# Fitting a nanobody to a DUF1232 protein

A lone arginine supplies the only positively charged side chain at this binding site, a largely hydrophobic surface of helices and loops. The target is a DUF1232 domain-containing protein from Bacteroidales, and the binder is a nanobody.

Target sequence: MDILSNVFGSPEQLWQYIKQYAVKAGRETTRTVLELYYVVKAPTTPVVDKVIIIGALAYQLLPKDLLSRNKFGILGLADNVATLAIAYNRVKHRVTPEIRTQVEDILNQWFTLIP

Starting nanobody: QVQLQESGGGLVQAGGSLRLSCAASGSFSRGFYMGWYRQAPGKLRELVAAIILSRIKIYADSVKGRFTISRDNAKNTVYLQMNSLKAEDTAVYYCNAVVADRDDFYDYWGQGTQVTVSS

A model of the two together, with the target as the first chain:
């Protein structure tokens, strides 16, 4: 089952949301999002953890008009950045050296406006 | 603490319908996700359907077009309408909720309800 495509339409669409997000978020918040992206794609990640990651990414990345308008829906969460950090803490043990290397390469590419 | 209570399981003929309910009770907190898993004998537990962030509905490919998930926010209850049931839908169905708290996500599971589809 591809939960990611169910929520975001496709992996390519999610990638575009992350890329647009990176412009505003800065390197370290973008690192967290990218690491979560690769953890959710890993076949070994449990389905419950995938749902948690995808929910946190959706809360961070999707336009608010695509999310619940119920004022009691996710009001218990402090904000979408805190939610992202909590999701990361749950799954950070699944961030492998390979994922860290892939993410670092992408960050260097996206944030290489340094002389 | 959240407690989940499933109901609506039973025996049904192939092609028939059942509606499962899962009511959340206990120390109320905000639902991040509620959904249904199932487990047939000798198989791993699999996701059937879920509602994420109170709006985004997801379905396993094997049930798309036949099953519909819905939520009654006032009752903290999620429903699974199961139509056009097949023998391969026979399983124990488990309700699952994930609740966000200050510093973690907590997942809760119901005890399960048996669905048996006879030919």
């Amino acid at each position: 089952m591809d939960i990611l495509s169910n929520v975001f339409g496709s992996p390519e669409q999610l990638w575009q949301y992350i890329k647009q997000y990176a412009v505003k978020a800065g390197r370290e918040t973008t690192r967290t999002v990218l690491e979560l992206y690769y953890v959710v794609k890993a076949p070994t990640t449990p389905v419950v953890d995938k749902v948690i990651i995808i929910g946190a990414l959706a809360y961070q990345l999707l336009p608010k008009d695509l999310l619940s308008r119920n004022k009691f829906g996710i009001l218990g969460l402090a904000d979408n950045v805190a939610t992202l950090a909590i999701a990361y803490n749950r799954v950070k043990h699944r961030v492998t050296p390979e994922i860290r290397t892939q993410v670092e390469d992408i960050l260097n590419q996206w944030f290489t406006l340094i002389p | 603490q959240v407690q989940l209570q499933e109901s609506g399981g039973g025996l049904v003929q192939a092609g028939g319908s059942l509606r499962l309910s899962c009511a959340a009770s206990g120390s109320f907190s905000r639902g991040f996700y509620m959904g249904w898993y199932r487990q047939a004998p000798g198989k791993l537990r699999e996701l059937v359907a879920a509602i994420i962030l109170s709006r985004i509905k997801i379905y396993a490919d094997s049930v798309k077009g036949r099953f519909t998930i819905s939520r009654d926010n006032a009752k903290n209850t999620v429903y699974l309408q199961m139509n056009s049931l097949k023998a391969e839908d026979t399983a124990v169905y488990y309700c699952n909720a994930v609740v966000a708290d200050r510093d973690d996500f907590y997942d809760y599971w119901g005890q399960g309800t048996q669905v048996t589809v006879s030919s």

All structures and binding outcomes here are computational estimates, and none has been measured. Numbering is sequential along each chain, not by an antibody scheme. Every mutation is in the binder. Each variant is compared with the parent sequence, the best design so far, and its mutations are kept only if it becomes the new parent.

## Leucine 53 to glycine

Leu53, in CDR2, rests against the target's Gly55, Tyr59 and Ile74. What follows from removing its side chain?

Prediction: Affinity is essentially unchanged. Gly53 only grazes target Ile74, but new contacts elsewhere, including a backbone hydrogen bond from binder Tyr59 to target Asn6, may compensate.

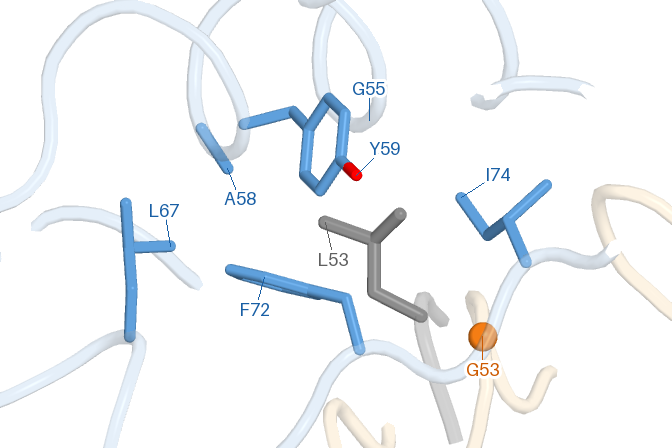
Leucine 53 to glycine near target Gly55, Tyr59 and Ile74, with the old side chain gray, the new residue orange and the target blue. In every panel, a dashed line is a polar contact in that particular model; the description keeps to bonds found in a majority of the models.

## Leucine 53 to methionine, isoleucine 56 to valine, arginine 102 to lysine

Alongside Leu53, Ile56 contacts the target's Val7 and Leu67, while Arg102 in CDR3 brushes target Ile86. How do three conservative mutations add up?

Prediction: This is expected to be a much weaker binder, with no reliable pose. Shortening Ile56 may cost packing, but the mutations cannot be judged separately.

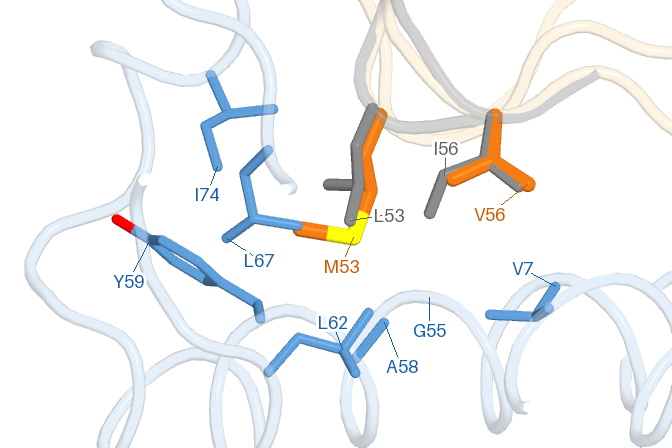
Leucine 53 to methionine and isoleucine 56 to valine, overlaid on the parent's pose near target Val7, Tyr59 and Leu67.

## Phenylalanine 32 to tyrosine

Phe32, in CDR1, lies on the target's Ile52 and Gly55. What does an added hydroxyl do?

Prediction: The complex is about as stable as before. Tyr32 keeps both contacts and hydrogen-bonds to the target backbone at Ile52 and Ala56. Those bonds may only repay the cost of taking the hydroxyl out of water.

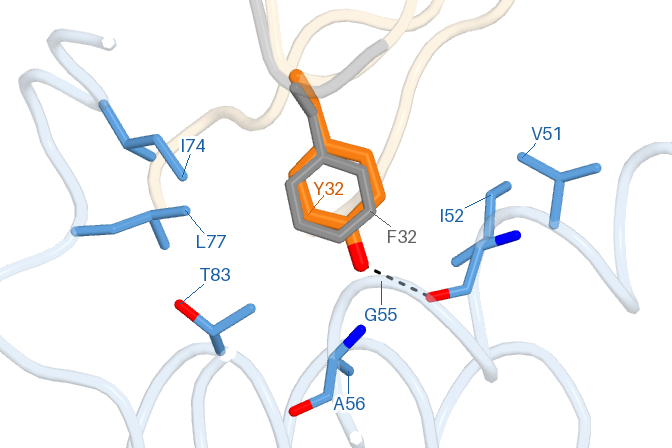
Phenylalanine 32 to tyrosine beside target Ile52, Gly55 and Ala56.

## Glycine 31 to leucine, phenylalanine 32 to leucine

Gly31 hardly reaches target Gly73, and Phe32 covers target Ile52 and Gly55. How do paired leucines compare?

Prediction: Affinity decreases, and the binder's placement becomes uncertain. Losing either the glycine's flexibility or the flat ring could be responsible.

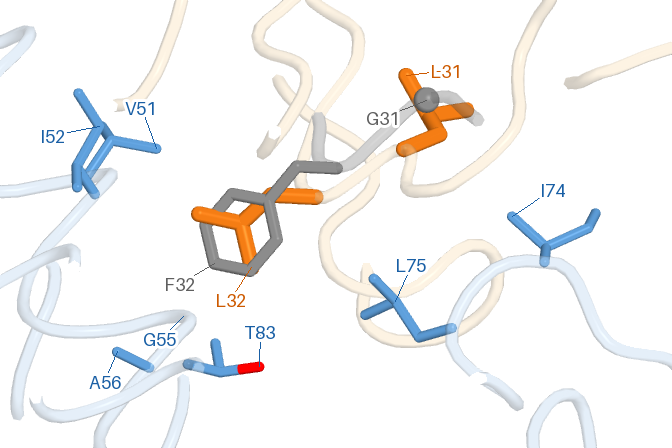
Glycine 31 and phenylalanine 32 to leucines near target Ile52, Gly55 and Ile74.

## Alanine 100 to glutamine

Ala100, in CDR3, touches the target's Leu77. How does a longer, polar side chain fare?

Prediction: The mutation stabilizes the modelled complex, and this variant becomes the parent. Gln100 keeps the Leu77 contact and hydrogen-bonds to target Thr83 and the backbone of target Ala78. It probably fills space that alanine cannot reach.

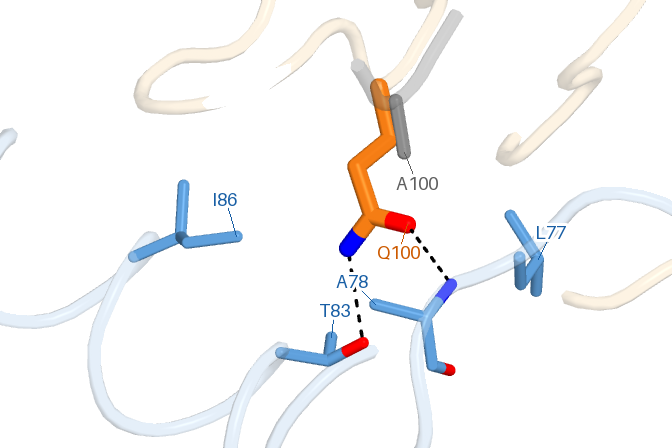
Alanine 100 to glutamine among target Leu77, Ala78 and Thr83.

## Phenylalanine 32 to histidine

Phe32 now contacts the target's Leu77 as well as Ile52 and Gly55. What changes with a different aromatic ring?

Prediction: A weaker binder is expected. His32 makes no lasting contact, and Gln100 loses its bond to target Ala78. A smaller, more polar ring seems poorly matched to this hydrophobic patch.

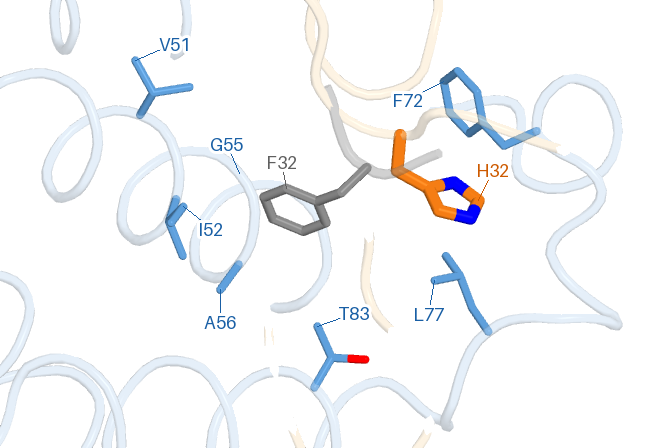
Phenylalanine 32 to histidine near target Ile52, Gly55 and Leu77.

## Isoleucine 52 to histidine, glutamine 100 to tyrosine

The binder's Ile52, in CDR2, skims target Ile3, Val7 and Gly55. Gln100 bonds to target Ala78 and Thr83. What do rings at both positions do?

Prediction: Affinity decreases sharply, and no dependable pose emerges. Histidine brings polarity to a nonpolar surface and tyrosine may crowd its neighbors, but neither effect is isolated.

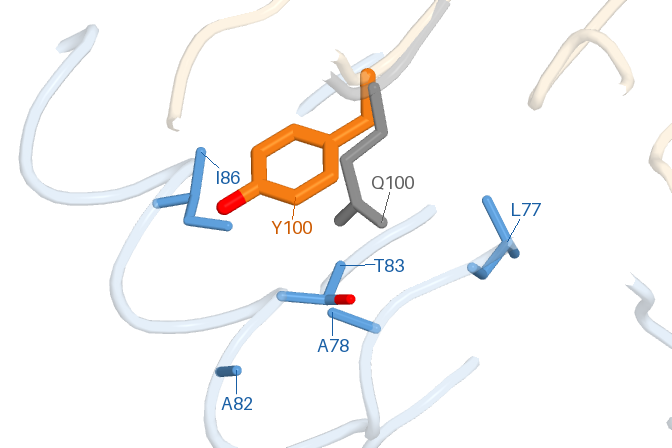
Glutamine 100 to tyrosine, overlaid on the parent's pose near target Leu77, Ala78 and Thr83.

## Arginine 55 to asparagine, tyrosine 59 to arginine, aspartate 104 to glutamate

Arg55 lies against target Leu67 and Ser68, and the binder's Tyr59 bonds through its backbone to target Asn6. Asp104 forms a salt bridge with the site's arginine, Arg90. What is the combined effect?

Prediction: Affinity stays about level. Asn55 makes only glancing contacts and Glu104 loses the salt bridge, while Arg59 keeps the backbone bond, which needs no particular side chain. Added packing by binder Phe32, Tyr37 and Leu47 may offset the losses.

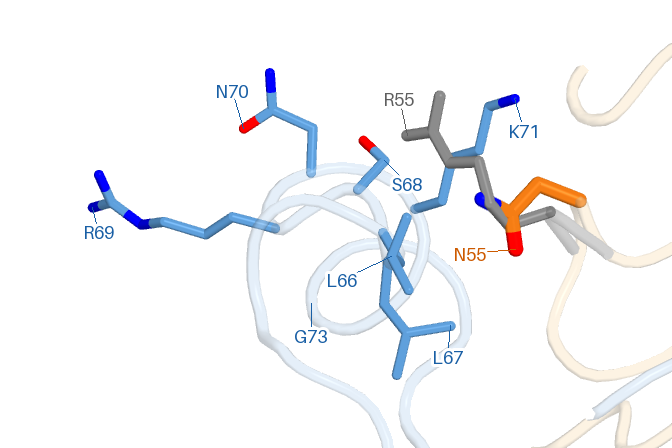
Arginine 55 to asparagine beside target Leu66, Leu67 and Ser68.

## Isoleucine 52 to arginine, aspartate 103 to threonine, aspartate 104 to threonine

Binder Ile52 sits near target Ile3, Val7 and Gly55. Asp103 grazes target Ile86, and Asp104 pairs with target Arg90. How does shifting the charge affect binding?

Prediction: The mutations strongly destabilize the modelled complex, leaving its arrangement unresolved. Placing arginine against hydrophobic helices is a plausible cause, though the threonines may contribute.

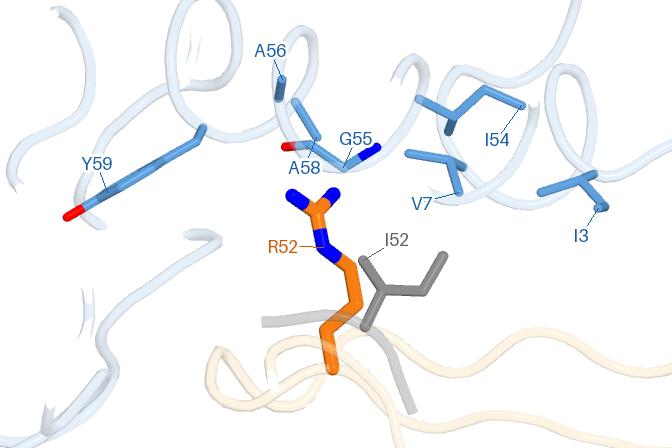
Isoleucine 52 to arginine, overlaid on the parent's pose near target Ile3, Val7 and Gly55.

## Leucine 53 to proline

In this parent, Leu53 packs against the target's Ala58 and Tyr59. What does a more rigid backbone do?

Prediction: Affinity decreases. Pro53 has no persistent contact, and binder Arg55 and Ile56 both lose target Leu67. Since glycine is tolerated here, distortion of CDR2 is a likelier cause than loss of leucine alone.

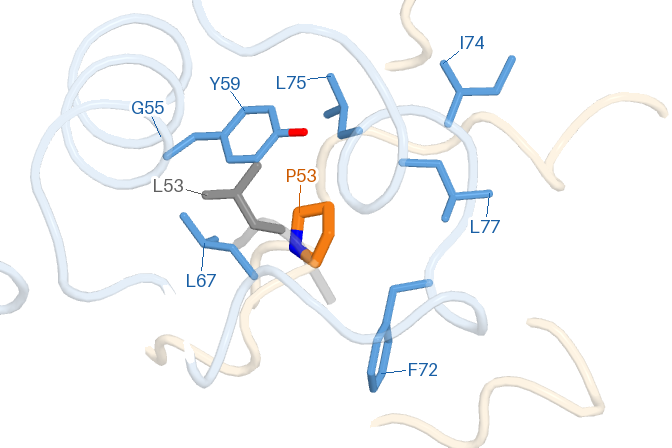
Leucine 53 to proline near target Gly55, Tyr59 and Leu67.

## Leucine 53 to phenylalanine, aspartate 104 to glutamate, aspartate 107 to isoleucine

Leu53 meets target Ala58 and Tyr59, Asp104 pairs with target Arg90, and Asp107 touches target Val48. How do three larger side chains fare?

Prediction: A far weaker binder is expected, without a trustworthy pose. Phenylalanine may be too bulky, but there are no reliable contacts to confirm this.

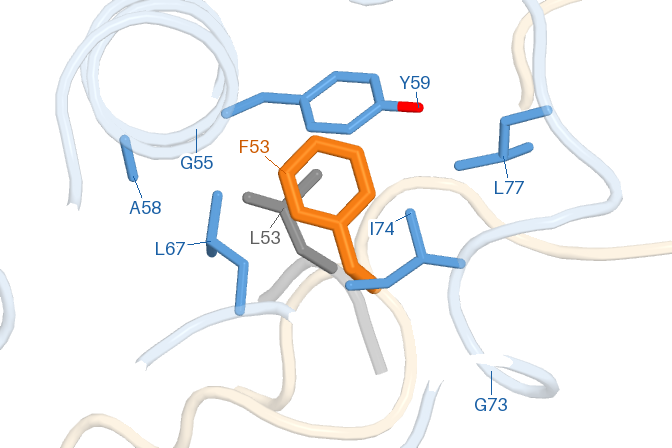
Leucine 53 to phenylalanine near target Ala58, Tyr59 and Leu67.

## Leucine 53 to isoleucine, isoleucine 56 to threonine

Leu53 contacts target Ala58 and Tyr59, while Ile56 spans target Val7 and Leu67. What happens when both change?

Prediction: Affinity falls steeply. Ile53 contacts target Gly55 and Tyr59, and Thr56 keeps Val7 but loses Leu67. Both variants that shorten Ile56 fare badly, suggesting its reach matters, although both also alter position 53.

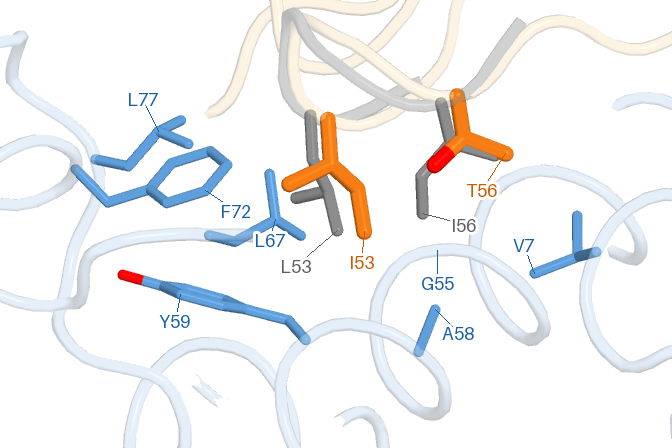
Leucine 53 to isoleucine and isoleucine 56 to threonine near target Val7, Tyr59 and Leu67.

## Aspartate 104 to glutamate

Asp104 is the salt-bridge partner of target Arg90. What does lengthening it do on its own?

Prediction: Stability hardly changes. Glu104 loses the bridge and merely brushes target Ile86, which suggests that this charge pair contributes little.

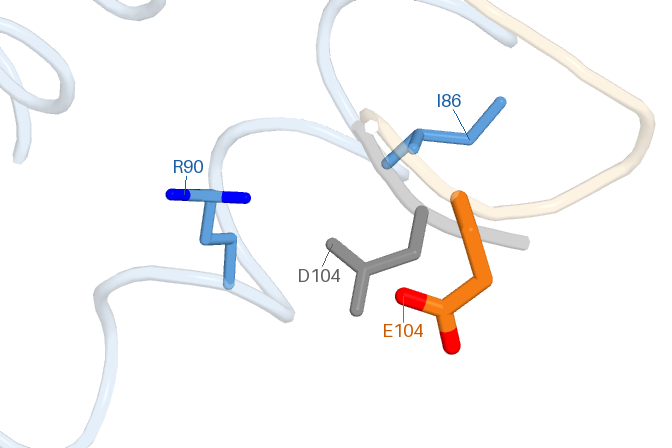
Aspartate 104 to glutamate beside target Ile86 and Arg90.

## Arginine 55 to lysine, aspartate 103 to threonine, aspartate 107 to valine

Arg55 rests on target Leu67 and Ser68, Asp103 skims target Ile86, and Asp107 contacts target Val48. How does this combination compare?

Prediction: It is expected to be a stronger binder and becomes the parent. Lys55 packs on target Leu66 and Leu67, Thr103 stays marginal, and Val107 keeps the Val48 contact. Valine plausibly suits that nonpolar neighbor better than a carboxylate does, but the gain belongs to all three together.

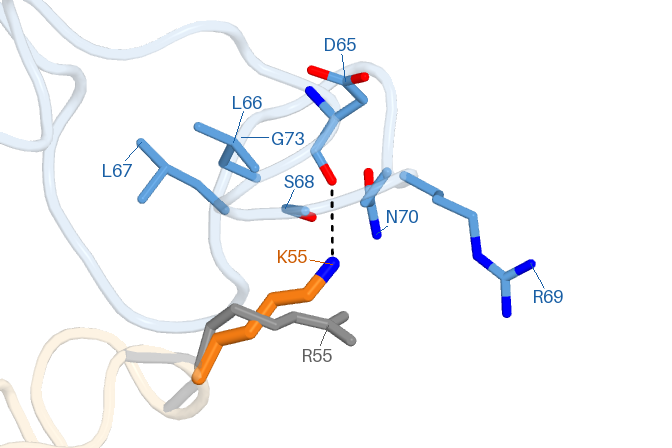
Arginine 55 to lysine beside target Leu66, Leu67 and Ser68.

## Arginine 30 to lysine, phenylalanine 32 to arginine, asparagine 96 to leucine

Arg30 has no consistent contact, and Asn96 just reaches target Val48. Phe32 packs against target Ile52, Gly55, Leu77 and Thr83. Where do these mutations take affinity?

Prediction: It decreases greatly, and the pose is uncertain. A charge at position 32 is the likeliest cause, given the result with histidine, but it is not tested alone.

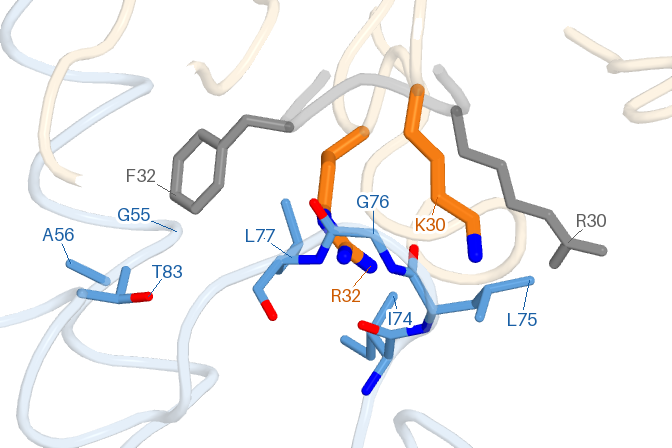
Phenylalanine 32 to arginine and arginine 30 to lysine, overlaid on the parent's pose near target Gly55, Leu75 and Leu77.

## Valine 98 to isoleucine, glutamine 100 to isoleucine

Val98, in CDR3, touches target Ile52. Gln100 packs on target Leu77 and Thr83 and bonds to Ala78 and Thr83. What comes of two isoleucines?

Prediction: The pair stabilizes the modelled complex, giving a new parent. Ile98 reaches target Val51 as well as Ile52, and Ile100 packs on target Leu75, Thr83 and Ile86. Together, these contacts apparently outweigh the lost hydrogen bonds, so filling the space at 100 may matter more than polarity.

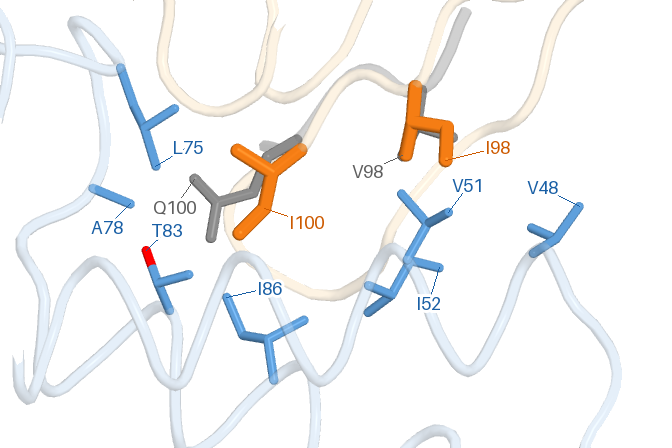
Valine 98 and glutamine 100 to isoleucines among target Val51, Ile52, Leu75, Thr83 and Ile86.

## Serine 54 to glycine

Ser54, in CDR2, lightly touches target Ser68 and Ile74. What does extra flexibility do here?

Prediction: The variant is expected to bind about as well as its parent. Gly54 grazes target Phe72, and nearby contacts seem to trade evenly: Leu53 swaps target Ile74 for Phe72, and Ile100 swaps target Leu75 for Leu77.

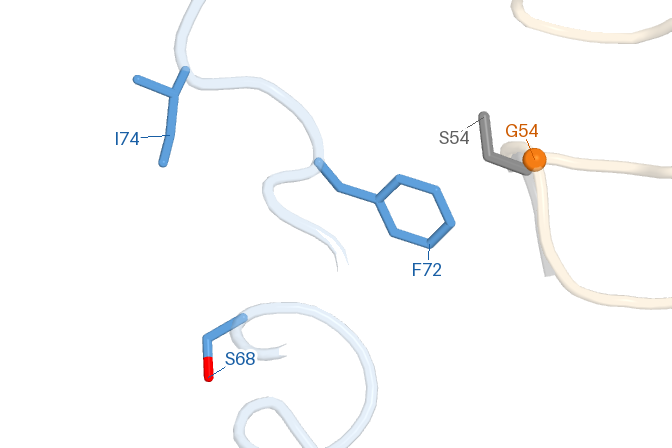
Serine 54 to glycine near target Ser68, Phe72 and Ile74.

## Serine 29 to glutamate, arginine 102 to alanine

Ser29, in CDR1, brushes target Leu75, and Arg102 brushes target Ile86. How does binding respond to these changes in charge?

Prediction: Affinity holds roughly steady. Glu29 has no stable contact and Ala102 remains peripheral. Some nearby packing and the Asp104 salt bridge disappear, again suggesting that the bridge is dispensable.

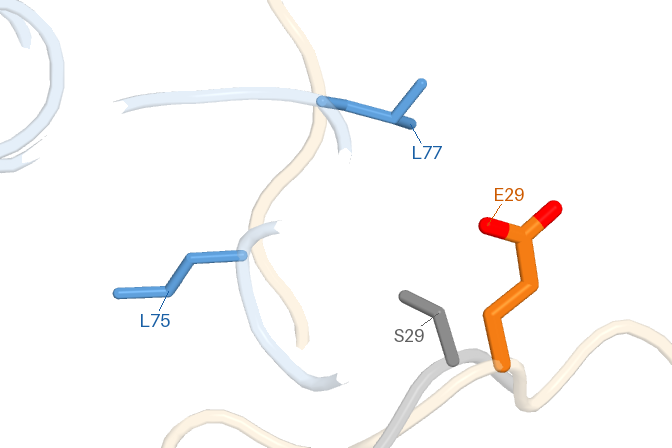
Serine 29 to glutamate near target Leu75 and Leu77.

## The best design

The best design carries arginine 55 to lysine, valine 98 to isoleucine, alanine 100 to isoleucine (by way of glutamine), aspartate 103 to threonine and aspartate 107 to valine. It is expected to be a much stronger binder than the starting nanobody, and its interface is modelled with confidence.

Final sequence: QVQLQESGGGLVQAGGSLRLSCAASGSFSRGFYMGWYRQAPGKLRELVAAIILSKIKIYADSVKGRFTISRDNAKNTVYLQMNSLKAEDTAVYYCNAIVIDRTDFYVYWGQGTQVTVSS

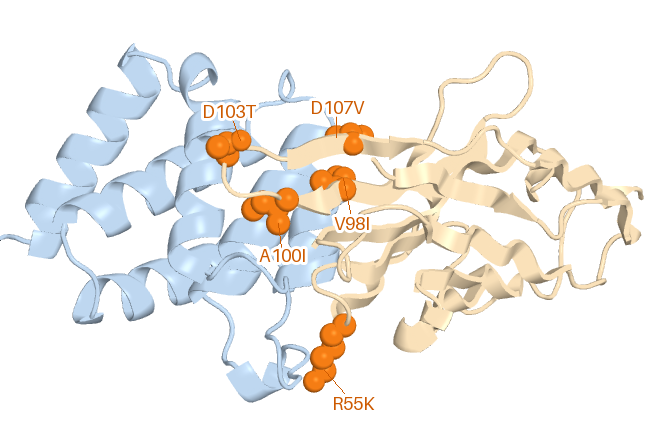
The final complex, with the target pale blue, the binder pale orange and side chains that differ from the start as orange spheres.

## What this target wants

The predictions favor well-fitted hydrophobic side chains. In CDR1, position 32 suits phenylalanine or tyrosine over target Ile52 and Gly55. In CDR3, they favor Ile98 against target Val51 and Ile52, Ile100 against target Leu75, Thr83 and Ile86, and Val107 against target Val48, though each arrives with other mutations.

In CDR2, they favor keeping Ile56 on target Val7 and Leu53 by target Ala58 and Tyr59, although glycine is tolerated at 53. Lys55 lies along target Leu66 to Ser68 and bonds to the backbone of target Asp65.

Several unmutated binder residues complete the modelled interface. Tyr33 and Tyr37 meet target Val51 and Val47, while Leu47 and Ile58 cover target Met1 and Ile3. Phe105 packs on target Ile52, Ile86 and Ala87 and bonds through its backbone to Arg90. The salt bridge to that arginine appears optional.

The predictions argue against histidine at 32 and proline at 53. With less certainty, since the evidence comes from combined mutations, they also disfavor arginine at 32, polar or charged residues at binder position 52, and a shorter side chain at 56.